The target is ATP synthase subunit delta from Lactobacillales.

Target sequence: MKLSKYEVGKRYGKAIFELAVENDCLAQTHQELLELKSIFEKMPEIGLLLTDVRLDTTKKQAIVDVLTKDCSNLVKESAQVIFENSRFVEFPYIVDSFTKLYNEEFAILEGTVITAVPLSAQQKAKLEEKILAKFGLKSAELKEIVDPSIIGGVIVEANHQVIDGSLKTQLENIKAKLL

Starting antibody Fv (heavy chain H: and light chain L:, each numbered sequentially): VH: EVQLVQSGAEVKKPGASVKVSCKASGYTITDYAIYWVRQAPGQGLEWIGEIDLELDMINFNEKFKSRATLTVDTSTSTAYLELSSLRSEDTAVYYCARVGREIYWGQGTLVTVSS VL: DIQMTQSPSSLSASVGDRVTITCKASQNILFALAWFQQKPGKAPKGLIRSADTLESGVPSRFSGSGSGTDFTLTISSLQPEDFATYYCQQYFSFPYTFGQGTKVEIK

All structures and changes in binding come from a computational model that evaluates predicted interfaces, not from measurement.

## Round 1

The starting sequence, the initial working design, receives H:D56K + L:D52R + L:S93Y. H:D56 grazes target K2, L:D52 forms a salt bridge with target K59 while lying near target D56, and L:S93 hydrogen-bonds to target E45. Predicted binding is much weaker, and no reliable pose emerges. Lost polar contacts may contribute, but the substitutions cannot be judged separately.

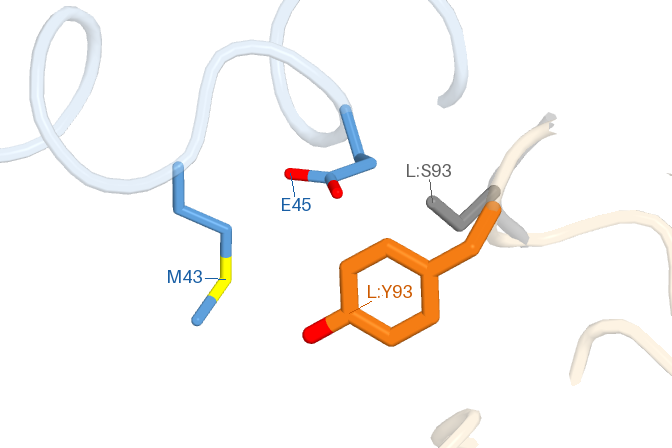
L:S93Y overlaid on the earlier pose near target M43 and E45, with the old side chain gray, the new one orange and target residues blue. These views use one predicted model apiece and draw its polar contacts as dashes; some don't hold up in repeat predictions, and the text doesn't count them.

## Round 2

L:F31G + L:S93T replaces a ring resting against target K59 and the serine bonded to target E45. The result is far weaker predicted binding, with the antibody's placement uncertain. Glycine plausibly leaves the lysine's aliphatic chain uncovered.

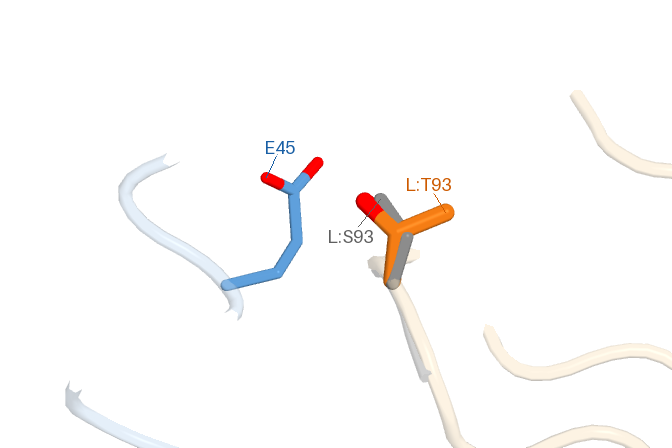
L:S93T overlaid on the earlier pose beside target E45.

## Round 3

L:A34D + L:S93N alters an alanine in marginal contact with target R54, together with the serine at target E45. Predicted binding weakens sharply. Although aspartate could in principle pair with the arginine, there is no dependable structure to explain the result.

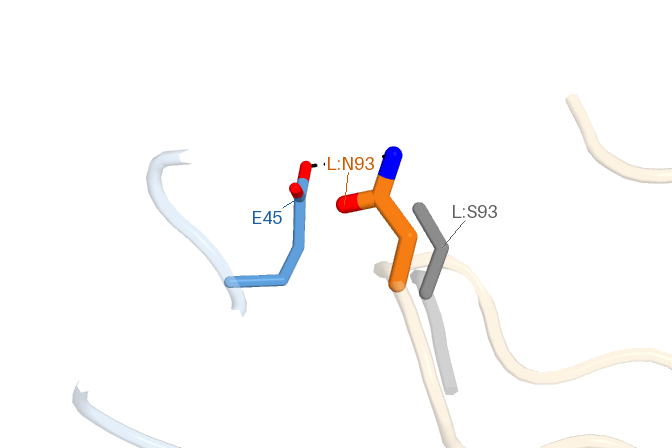
L:S93N beside target E45.

## Round 4

In L:S50T + L:F92Y, the original serine lies against target L55, D56 and K59 and bonds to the D56 backbone, while the phenylalanine covers target M43, E45 and L49. Binding is predicted to be much weaker. The pose is unresolved, though one of these sites may lack room for an added methyl or hydroxyl group.

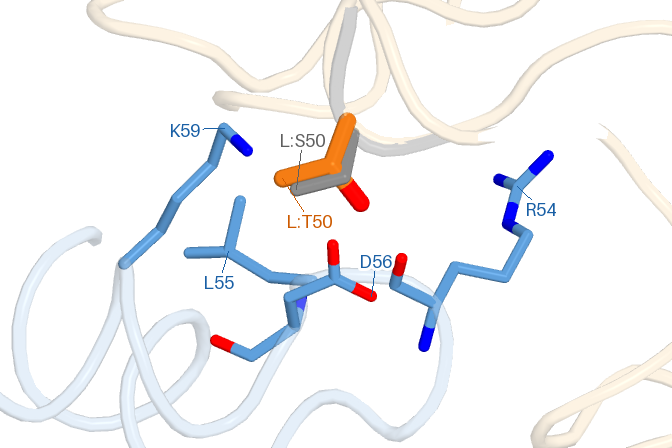
L:S50T overlaid on the earlier pose among target R54, L55, D56 and K59.

## Round 5

H:T30A + H:M57S changes a threonine with no consistent target contact and a methionine touching target L48. Much weaker predicted binding follows, without a trustworthy pose. Loss of hydrophobic contact with the leucine is one possible cause.

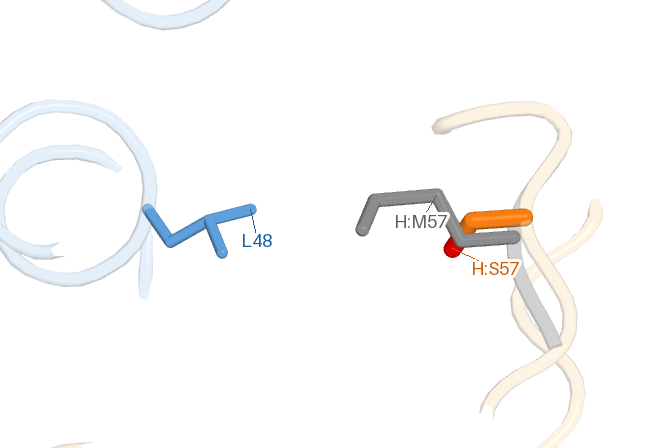
H:M57S beside target L48.

## Round 6

L:A32I + L:Y91D acts on an alanine that brushes target L49 and L55, and on a tyrosine that contacts target D52 and R54 and bonds to the R54 backbone. Predicted binding is far weaker, and the complex is poorly defined. Aspartate may repel target D52, and isoleucine may crowd the leucines.

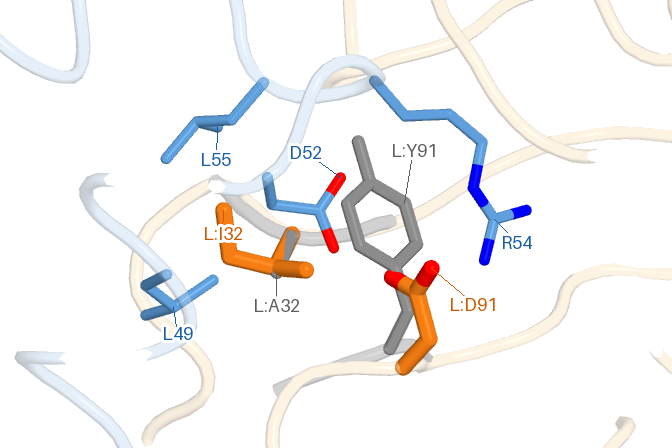
L:A32I + L:Y91D overlaid on the earlier pose with target L49, D52, R54 and L55.

## Round 7

L:F31Y + L:A32L modifies the ring on target K59 and the alanine near target L49 and L55. The pair gives much weaker predicted binding and no settled pose. Together with round 6, this suggests limited space at L:A32, although neither round isolates it. The working design is still the starting sequence.

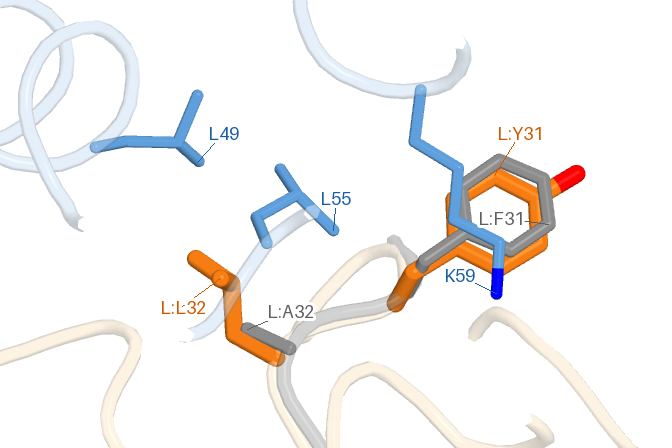
L:F31Y + L:A32L with target L49, L55 and K59.

## Round 8

H:V99Y + L:Y91F changes two residues that lie against target R54. L:Y91 also bonds to that residue's backbone and touches target D52. Predicted binding is stronger, and both substitutions enter the working design.

H:Y99 contacts target D52 and R54 and hydrogen-bonds to the aspartate, while L:F91 meets target L49, R54 and L55. Target R54 exchanges its hydrogen bonds with H:Y35 and L:Q89 for one to the H:R101 backbone and a salt bridge with L:E55. The rings may be complementary, with tyrosine serving the polar site and phenylalanine the leucines.

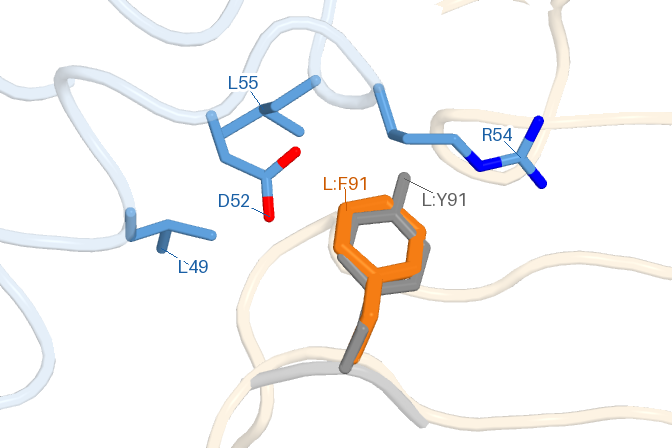
L:Y91F among target L49, D52, R54 and L55.

## Round 9

L:T53Y + L:F91E replaces a threonine hydrogen-bonded to target D56 and the ring against target L49, R54 and L55. Predicted binding becomes much weaker, and the pair is discarded. No reliable pose is available, but burying a carboxylate beside leucines is likely to be costly.

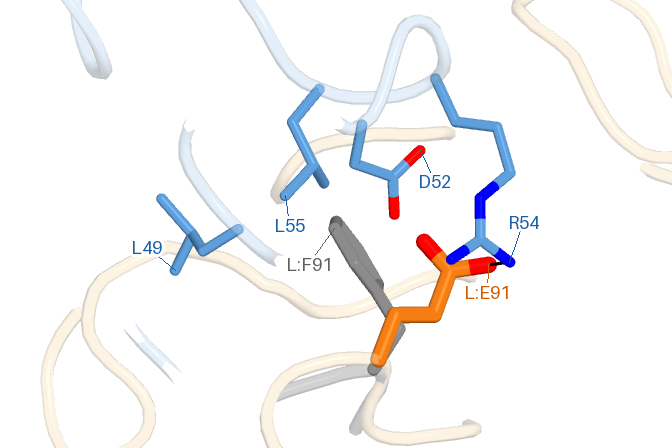
L:F91E among target L49, D52, R54 and L55.

## Round 10

The substitutions are H:R101L + L:F31W + L:S93N. Beforehand, H:R101 bonds to target R54 through its own backbone, L:F31 rests on target K59, and L:S93 bonds to target E45. The variant shows stronger predicted binding and becomes the working design.

L:W31 spans target K59 and A62, H:L101 keeps the backbone bond, and L:N93 touches target E45 without a hydrogen bond. Nearby, L:F92 gains target I46, while L:S50 loses its packing against target K59. The larger indole may cover the helix better, though its contribution is not isolated.

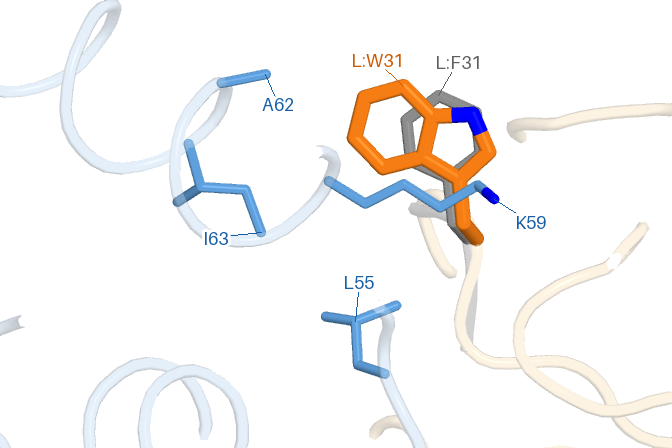
L:F31W with target L55, K59, A62 and I63.

## Round 11

H:Y99A + L:T53A shortens side chains that hydrogen-bond to target D52 and D56, respectively. Predicted binding is weaker, so the working design stands. The alanines only graze the target, and target R54 loses its contacts with H:L101, H:I103 and L:E55. The tyrosine may therefore help position that arginine among its other partners.

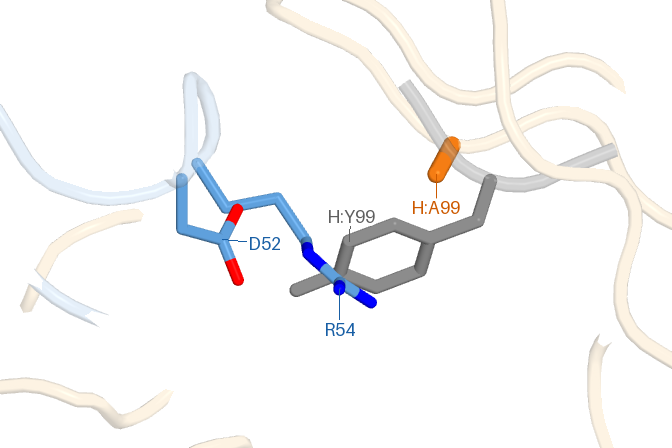
H:Y99A beside target D52 and R54.

## Round 12

H:L101R + L:R49E changes the leucine whose backbone bonds to target R54, and a framework arginine that lies against target R54 while pairing with target D56. Binding is predicted to be stronger, and both substitutions are carried forward.

L:E49 now forms a salt bridge with target R54, replacing L:E55 in that role. H:R101 takes over the pairing with target D56 and bonds to the backbone of target V53 and R54, while L:Q89 regains its bond to target R54. The likely benefit is better charge matching, since an acid replaces a like charge beside the target arginine and the target aspartate keeps a partner.

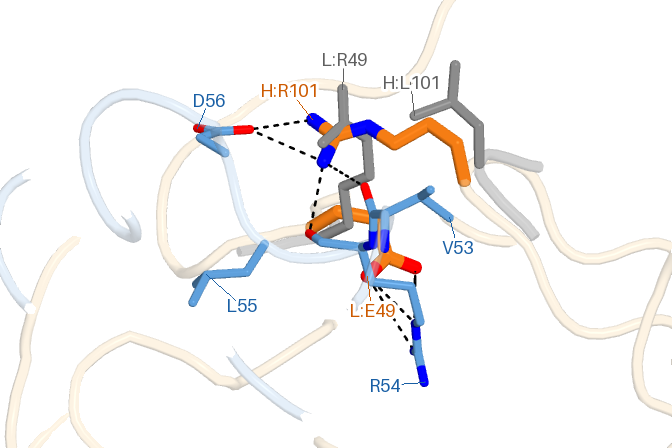
H:L101R + L:R49E with target V53, R54, L55 and D56.

## Round 13

H:R101L + L:W31Y exchanges the arginine that engages target V53, R54 and D56 and the tryptophan over target K59 and A62. Predicted binding is far weaker, and neither is kept.

H:L101 hardly reaches the loop, whereas L:Y31 retains the helix contacts and adds target I63. The lost arginine is thus the likelier cause. Leucine may be acceptable in round 10 because L:R49 there still pairs with target D56.

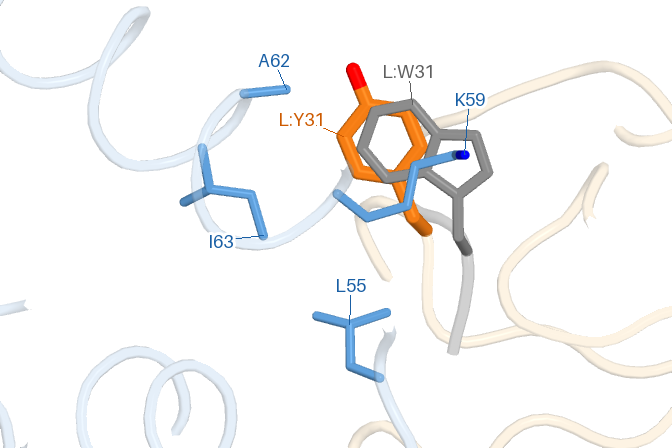
L:W31Y with target L55, K59, A62 and I63.

## Round 14

H:Y99L + L:F91Y alters the tyrosine bonded to target D52 and the phenylalanine on target L49, R54 and L55. With much weaker predicted binding, the variant is set aside.

H:L99 contacts only target R54, and L:Y91 touches target D52 in place of L55. The L:E49 salt bridge and the H:R101 bond to target V53 also disappear, suggesting that the original rings support the surrounding polar network.

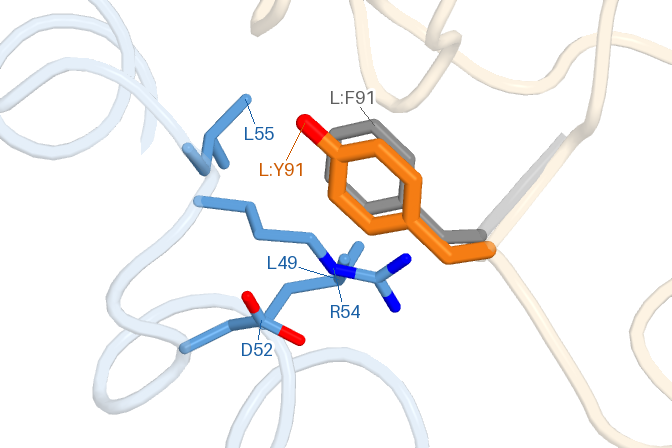
L:F91Y among target L49, D52, R54 and L55.

## Round 15

L:W31E + L:F92Y replaces the indole on target K59 and A62 and the ring on target E45, I46 and L49. Predicted binding weakens greatly, leaving the working design unchanged.

L:Y92 keeps the same neighbors, but L:E31 touches only target K59 and forms no salt bridge. H:R101 loses its pairing with target D56, and L:F91 its contact with target L49. The lysine site appears to favor broad packing over an opposite charge, although the added hydroxyl may also matter.

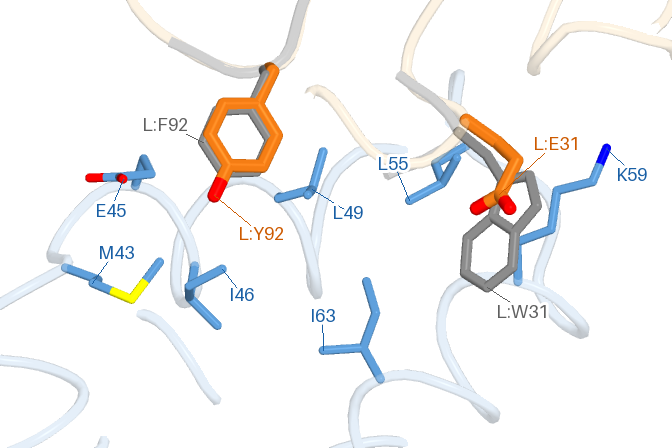
L:W31E + L:F92Y with target M43, E45, I46, L49, L55, K59 and I63.

## Round 16

In H:L53V + H:G100L + L:F91W, the leucine originally skims target K2, the glycine skims target V53 and R54, and the phenylalanine sits against target L49, R54 and L55. The combination has much weaker predicted binding and is dropped. Its pose is uncertain, but extra bulk around the target loop may prevent a close fit.

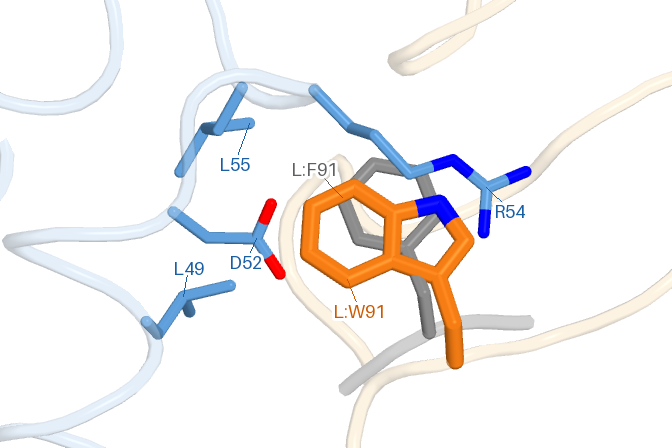
L:F91W overlaid on the earlier pose with target L49, D52, R54 and L55.

## Round 17

H:Y99S + L:T53I changes the hydrogen-bond partners of target D52 and D56, respectively. Predicted binding is far weaker than for the working design, which is retained.

H:S99 scarcely reaches target R54, and L:I53 touches target D56 without bonding to it. Hydrogen bonds from H:R101 to target V53 and from L:S50 to target K59 are also lost. Serine is probably too short to place its hydroxyl where tyrosine does, and isoleucine has none.

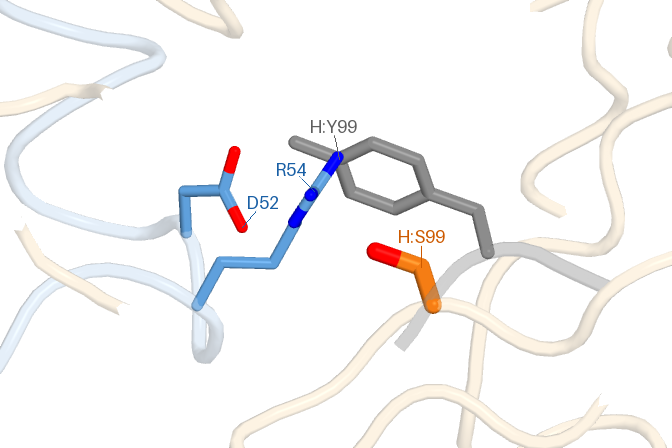
H:Y99S beside target D52 and R54.

## Final design and target preferences

The best design is that of round 12, with far stronger predicted binding than the start. It carries H:V99Y + L:F31W + L:R49E + L:Y91F + L:S93N, with the original H:R101 restored.

Final sequence: VH: EVQLVQSGAEVKKPGASVKVSCKASGYTITDYAIYWVRQAPGQGLEWIGEIDLELDMINFNEKFKSRATLTVDTSTSTAYLELSSLRSEDTAVYYCARYGREIYWGQGTLVTVSS VL: DIQMTQSPSSLSASVGDRVTITCKASQNILWALAWFQQKPGKAPKGLIESADTLESGVPSRFSGSGSGTDFTLTISSLQPEDFATYYCQQFFNFPYTFGQGTKVEIK

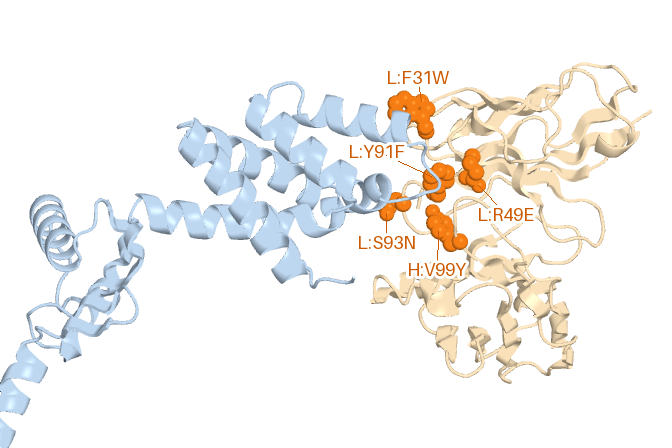
The final complex, with the target pale blue, the binder pale orange and side chains that differ from the start as orange spheres.

The predictions favor a binder that surrounds the target loop from D52 to D56 with matched charges and hydrogen bonds. An acid at L:49 and glutamine at L:89 meet target R54, arginine at H:101 and threonine at L:53 meet target D56, and tyrosine at H:99 reaches target D52. A small serine at L:50 bonds to the loop backbone.

Around this polar center, they favor aromatic packing: phenylalanine at L:91 against target L49, R54 and L55, phenylalanine at L:92 against target E45, I46 and L49, and tryptophan at L:31 across target K59 and A62. The hydrogen bond from L:93 to target E45 appears dispensable.

Weaker predicted binding accompanies acids at L:31 or L:91, nonaromatic replacements for H:Y99, added bulk at L:32, L:50 or H:100, and loss of the positive partner for target D56. Because every round combines substitutions, these preferences are inferences that depend on the neighboring residues.